# Fitting a nanobody loop to a DUF86 domain-containing protein

A phenylalanine on one helix of the target, a DUF86 domain-containing protein, marked the site studied here. Around it, nonpolar side chains mingled with lysines and acidic residues, and a proline-containing loop bordered the helices. The binder was a 126-residue nanobody (VHH).

Target sequence: MRDNKLYLKDILDAMSAIERFVEGVDFENFKNNDEKSSAVIKKFEIIGEAAKNIPEDIRQMYPDVPWKEMSMFRDKLVHFYFGMKYEIIWATIKDVIPQLKPVIRKILDDLEAGK

Starting nanobody: QVQLVESGGGLVQAGGSLRLSCAVSGRTFSSLSMGWFRQAPGKEREFVAGINSRGGSTYVADSAKGRFTISRDNAKNSVYLQMDSLKPEDTALYYCAAGEQSSGTVLPLDIWYDYWGQGTQVTVSS

Structure prediction before any mutation:
Amino acid sequence: MRDNKLYLKDILDAMSAIERFVEGVDFENFKNNDEKSSAVIKKFEIIGEAAKNIPEDIRQMYPDVPWKEMSMFRDKLVHFYFGMKYEIIWATIKDVIPQLKPVIRKILDDLEAGK
Amino acid sequence: QVQLVESGGGLVQAGGSLRLSCAVSGRTFSSLSMGWFRQAPGKEREFVAGINSRGGSTYVADSAKGRFTISRDNAKNSVYLQMDSLKPEDTALYYCAAGEQSSGTVLPLDIWYDYWGQGTQVTVSS
């Protein structure tokens, strides 16, 4: 339980960092900024690795979270390495992160309350 | 195999409404997450709306938010896209898509959808 809080904090921190990295940035500038796009990809790798460490019993308690897809997204990024799909990364930043971040925060709050 | 057949497209004047339907063949419909994507000529295919397998969560792209509503009917193995307040910018080929993911969160990315229909044309005239 204590180690699970650390992984959830890692996920939240990575999501927050991604949001900061792209603040005020449009897709063309994101795509053409190797430093920024590489930093975002690294944060998605951190999210995926942390998600793999969340125990099955917690995953089953929160089935609305796409735990499998979070873990697979890192693997998907590796598979696209030759012709990386910046469109996929950008859509995840804009359309998935805002949905998941509050849910991950709620899970962490539940665990801190001893539930 | 899972098969998706879209219907309900057509020509409509701006401000009008259309309802798209997607009939899903197969016994796995209740385990499928469903989505609508669209592709205008010369543009990349984009997410429009999605609904999780249980029907409890939906997500609509910003360009369609407040105007389009996705729903599903598990008894009829069908998913629907109600499109209101249509604009010429909504003109596109609309695709129904299905993924075998059963998560509660709608994932608005084509990489998570394994099955695709042939599409139905929506044309909005000014």

All structures and effects on binding were computed, so they are plausible estimates rather than measurements. Residues are numbered sequentially along each chain, not by an antibody scheme.

The starting nanobody met the target mainly through CDR3, its third hypervariable loop. Binder residues S103 to V106 lay along the target's P63–P66 loop and the helix bearing Q99. Binder residues L107 to L109 crossed the middle of the site, and I111 and W112 reached the phenylalanine, target F73. Every swap below was in CDR3, and each variant was built from the running best and compared with it.

## CDR3 across the target's loop and helices

The variant L107→V ranked lower than the starting design. The leucine had rested against target P66 and E69, and with valine the calculation found no reliable binding arrangement. Valine is also nonpolar, but it is shorter and branches next to the backbone, so it may have lacked the reach to cover the proline ring.

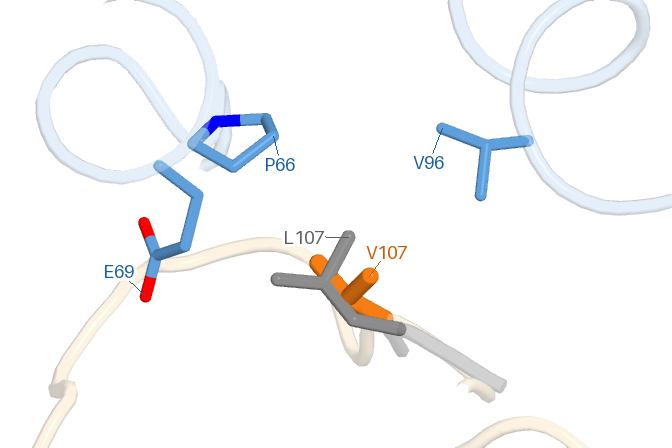
The swap L107→V is shown with target P66, E69 and V96, with the old side chain in gray, the new one in orange and target residues in blue. Only one of the repeated predictions is pictured each time, with dashes for its possible hydrogen bonds; the description keeps to bonds found in a majority of the models.

With P108→S, the nanobody came out far behind in the prediction. The proline had lain against target D95 and V96, whereas the serine variant could not be placed with confidence. Proline offers a nonpolar ring and restricts the backbone, and the small, flexible serine probably gave up both benefits.

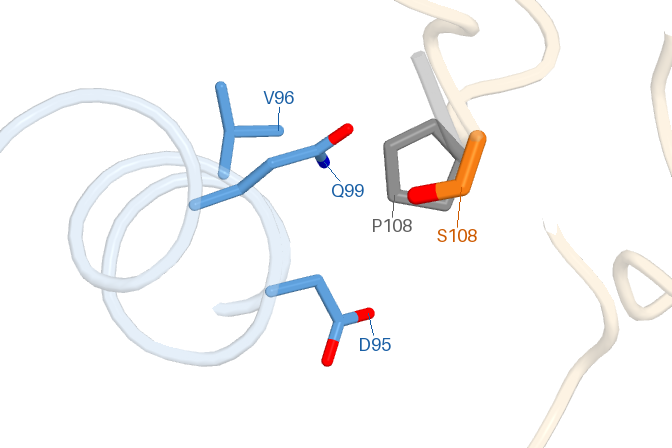
The swap P108→S is shown beside target D95, V96 and Q99.

The double swap G104→R + V106→W was strongly disfavored by the calculation. Both original residues had made hydrogen bonds through their backbones, G104 to the main chain of target P63 and D64, and V106 to target Q99. No dependable complex emerged for the variant. Bulky side chains may have obstructed this close approach, though neither swap was tested alone.

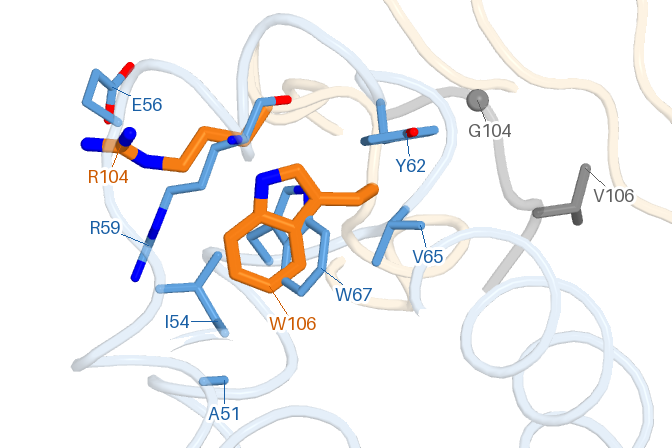
The variant G104→R + V106→W is laid onto the earlier design's pose, with target residues including R59, Y62, V65 and W67.

L109→E made a much poorer predicted binder. The leucine had covered target A91 and T92, and the position of the glutamate variant was left uncertain. These small, uncharged target residues offer nothing to balance a carboxylate, so burying one there was probably costly.

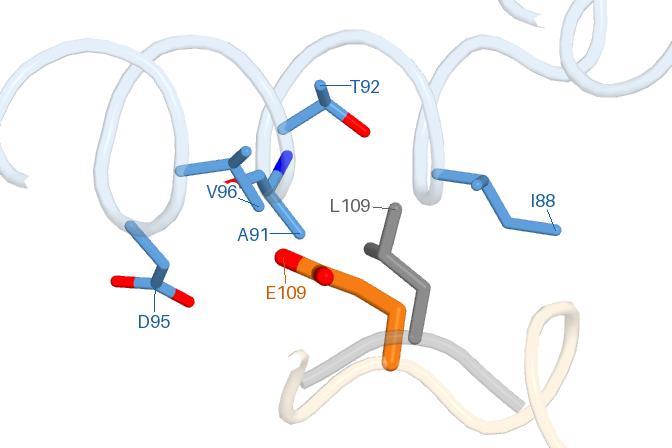
The swap L109→E appears with target I88, A91, T92, D95 and V96.

The variant I111→N ranked far lower. Isoleucine had nestled among target F73, K76, F80 and I88, a largely hydrophobic patch to which lysine can contribute its hydrocarbon stem. Asparagine yielded no trustworthy arrangement. Although similar in size, it carries an amide that needs hydrogen-bond partners, which this patch seemed ill equipped to provide.

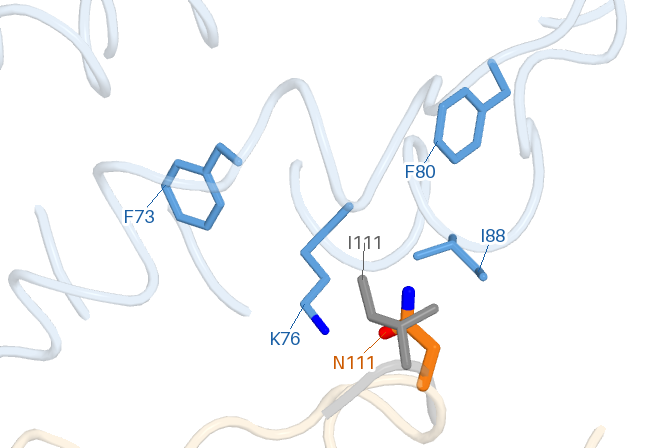
The swap I111→N is drawn among target F73, K76, F80 and I88.

Together, S103→K + G104→H came out well behind the running best. The serine had touched target P66, while the glycine had bonded to the backbone of target P63 and D64. The variant had no reliable placement. Larger residues might have crowded the target's loop, but the effects of the two swaps could not be separated.

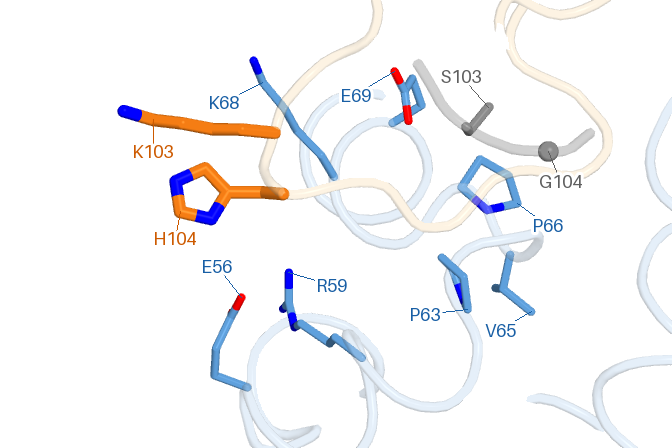
The variant S103→K + G104→H is overlaid on the earlier design's pose, near target residues including P63, V65, P66, K68 and E69.

The calculation heavily disfavored L107→K. Because the leucine had touched target E69 as well as P66, a lysine could in principle have formed a salt bridge, yet no convincing complex was found. Read alongside the valine result, this suggested that the position needed both leucine's reach and its nonpolar tip.

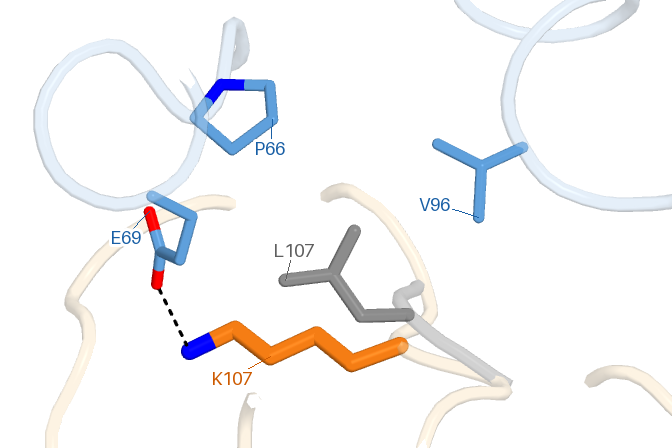
The swap L107→K is shown with target P66, E69 and V96.

I111→E gave a poorer predicted binder. It put a charge where isoleucine had met target F73, K76, F80 and I88, and the resulting pose was uncertain. The hydrophobic patch again appeared to suit a polar group badly. The contacts did not explain why glutamate cost less than asparagine. The starting design remained the running best.

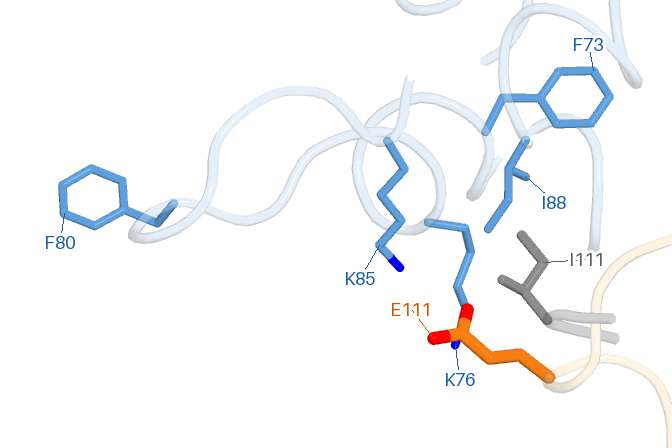
The swap I111→E appears with target F73, K76, F80, K85 and I88.

## Between target P66 and L100

The variant T105→M ranked higher and became the running best. Threonine had hydrogen-bonded to the backbone of target D64 while lying against target P66, Q99 and L100. Methionine kept that packing but gave up the hydrogen bonds. Backbone bonds from binder G104 to target D64 and from binder V106 to target Q99 also disappeared. A longer, flexible, nonpolar side chain presumably fitted between the proline and leucine well enough to outweigh these losses. M105 was carried forward.

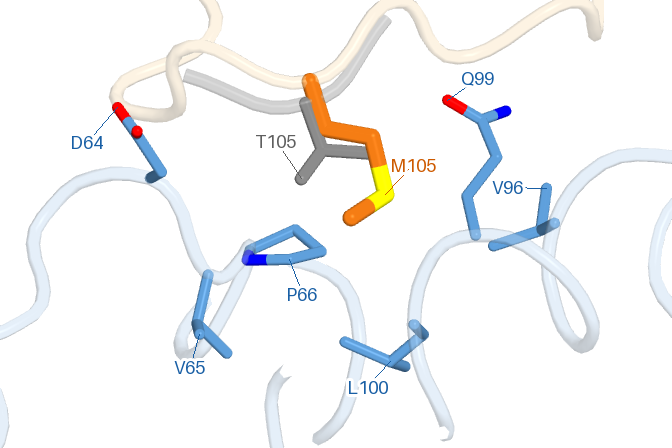
The swap T105→M is drawn with target D64, V65, P66, V96, Q99 and L100.

## The patch around target F73

On this background, S103→K + I111→Y came out behind in the prediction. Lysine left the serine's contact with target P66 and only grazed target D64. Tyrosine still met target K76 and I88 but lost F73, and the neighboring binder W112 lost target M72 and K76. Binder V106 regained its bond to target Q99. The larger ring may have disturbed the packing around it, although the lysine could also have contributed to the decline.

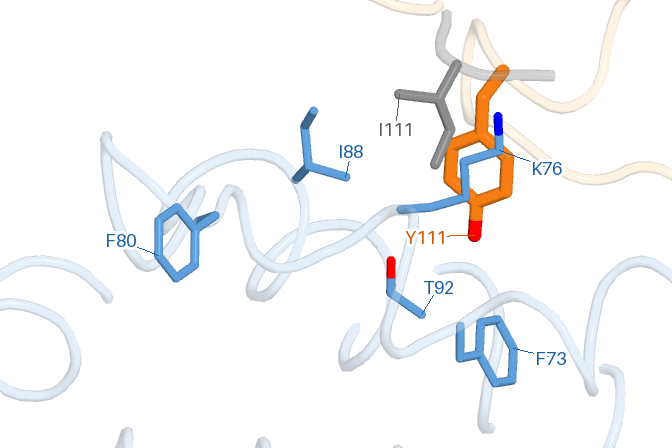
The swap I111→Y is shown among target F73, K76, F80, I88 and T92.

S102→N + W112→Y was disfavored by the calculation. Binder position 102 only brushed target P63 and E69 with either side chain. Tryptophan, however, had spread across target E69, M72, F73 and K76, whereas tyrosine retained only E69. Elsewhere, binder Q101 met target E69 and binder G104 recovered its bond to target D64, while binder Y59, in CDR2, lost its packing against target Q99. The smaller aromatic surface was a plausible cause, but the paired swaps left that unproven.

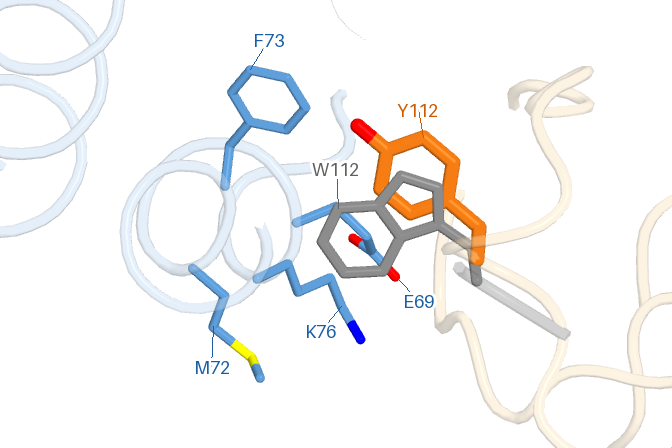
The swap W112→Y appears beside target E69, M72, F73 and K76.

## The helix at target A91 and the loop at D64

L109→T ranked about level with the running best and was not kept. Threonine held the leucine's contact with target A91 but lost T92. Given the earlier glutamate result, this position seemed to tolerate a smaller side chain much more readily than a negative charge.

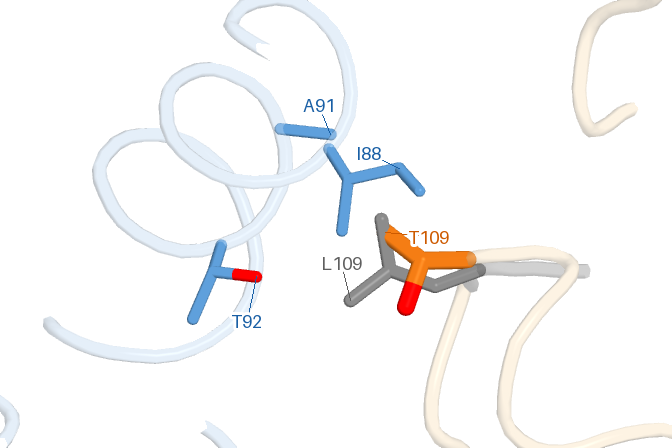
The swap L109→T is drawn with target I88, A91 and T92.

The pair G104→D + L109→V produced a far better predicted binder, and both swaps entered the running best. Where glycine had only skimmed target P63 and D64, aspartate lay against D64. Valine kept target A91 and lost T92. Contacts shifted along the loop as well: binder S102 met target K68, binder S103 met target V65, and binder V106 restored its backbone bond to target Q99, while binder P108 lost target V96.

Bringing two aspartates together would normally be unfavorable, so the direct contacts did not readily explain the gain. The loop as a whole may have settled into a better fit, and neither swap could be credited alone.

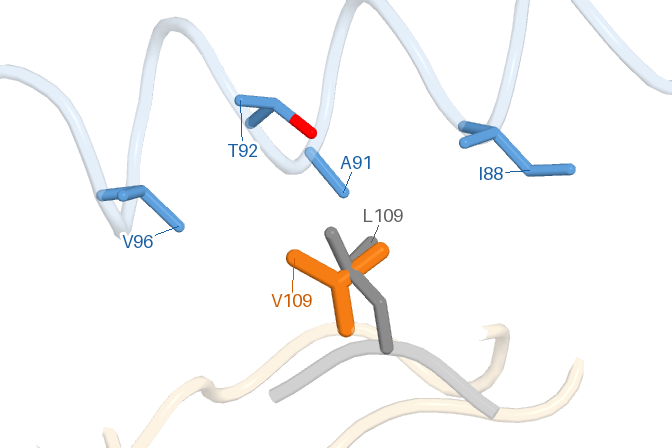
The swap L109→V is shown with target I88, A91, T92 and V96.

## The nonpolar contacts near target F73 and L100

With W112→V, the design fell far behind in the prediction. Of the tryptophan's target partners, E69, M72, F73 and K76, valine reached only E69. Packing was also lost between binder I111 and target F80, binder S102 and target K68, and binder Y59 and target Q99. As the tyrosine variant had hinted, the broad indole ring was probably needed to span this helix face.

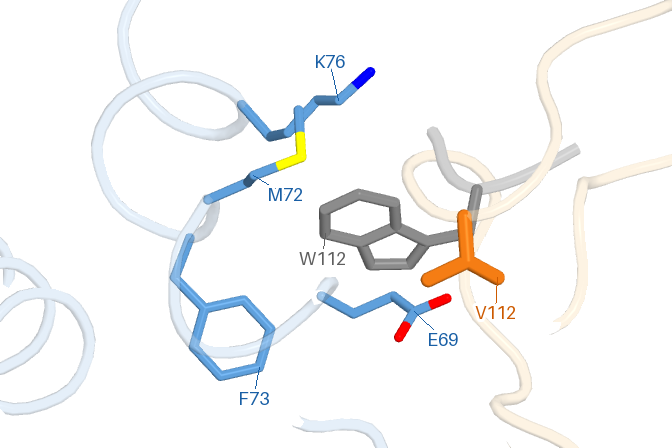
The swap W112→V appears with target E69, M72, F73 and K76.

M105→H ranked much lower than the running best. Histidine still touched target Q99 and L100 but lost the methionine's contact with target P66. Its rigid, polar ring seemed unable to bridge the target's loop and helix, as both threonine and methionine had done.

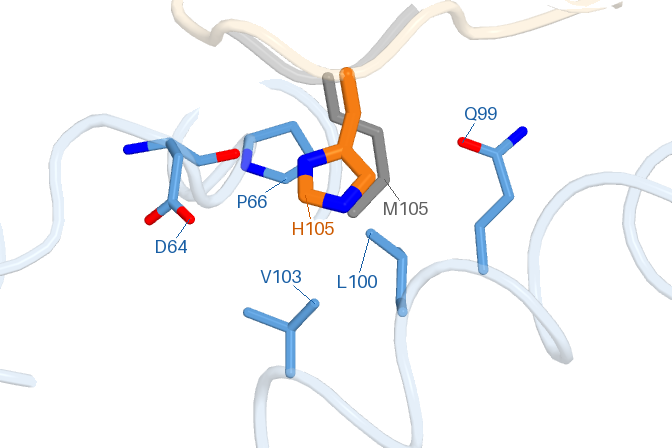
The swap M105→H is drawn beside target D64, P66, Q99, L100 and V103.

The variant I111→W was strongly disfavored. Tryptophan kept target F73 and K76, added E69 and V96, and hydrogen-bonded to T92, but it abandoned F80 and I88. Binder S103 and W112 gained contacts with the target's loop, while binder S102 lost interactions with target K68 and E69, and binder Y59 no longer lay against target Q99. The large ring apparently could not occupy the isoleucine's niche, and new contacts elsewhere did not compensate.

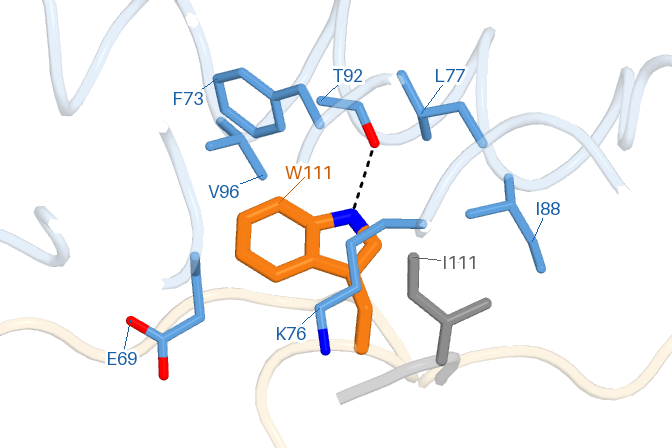
The swap I111→W is shown among target E69, F73, K76, L77, I88, T92 and V96.

## The rim beside target I88

D110→S came out ahead in the prediction and became the running best. Both aspartate and serine made only glancing contact with target I88. The neighboring binder V109, however, now rested on target I88 and T92 as well as A91, while binder S103 lost target V65. Removing a charge and some bulk at the rim may have let the valine settle closer to the helix.

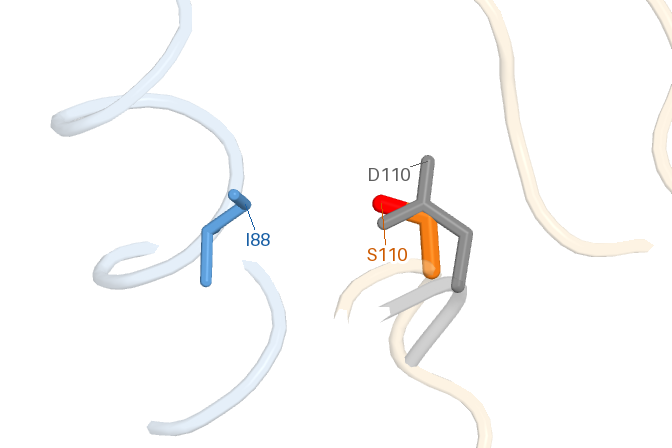
The swap D110→S is drawn next to target I88.

## The whole interface

The best design overall carried G104→D + T105→M + L109→V + D110→S. It ranked far higher than the starting nanobody, and its interface was predicted with confidence.

Final nanobody: QVQLVESGGGLVQAGGSLRLSCAVSGRTFSSLSMGWFRQAPGKEREFVAGINSRGGSTYVADSAKGRFTISRDNAKNSVYLQMDSLKPEDTALYYCAAGEQSSDMVLPVSIWYDYWGQGTQVTVSS

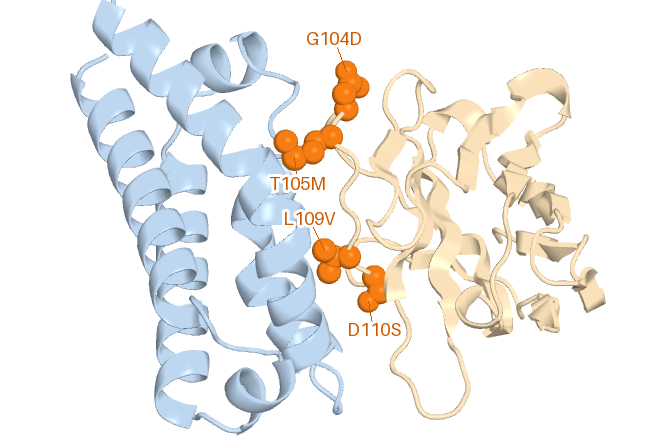
The final complex is shown with the target in pale blue, the binder in pale orange and the side chains that differ from the start as orange spheres.

The predictions favored a CDR3 that laid well-fitted nonpolar side chains across the site. At one end, they preferred isoleucine at binder position 111, against target F73, K76, L77, F80 and I88, and tryptophan at 112, across target E69, M72, F73 and K76. At the other, they preferred a flexible methionine at binder position 105, between target P66, Q99 and L100. In the middle, they favored the binder's leucine at 107, proline at 108 and an uncharged residue at 109, where valine served in the best design.

Polar contacts surrounded this core. Binder Y59, S102, S103 and V106 hydrogen-bonded to target D95, E69, D64 and Q99, respectively, and binder D114 formed a salt bridge with target K76. Serine was favored over aspartate at binder position 110. Binder D104 was favored only as tested, together with V109, and it remained close to the like charge of target D64.

The calculations argued against placing the tested charges at binder positions 107, 109 and 111, shrinking 107 or 112, and putting serine at 108 or histidine at 105. Variants with aromatic rings at 111 or bulky residues at 104 also ranked lower, although most carried a second swap. Overall, predicted binding appeared to depend more on the shape and polarity of the core side chains than on added bulk or any single hydrogen bond.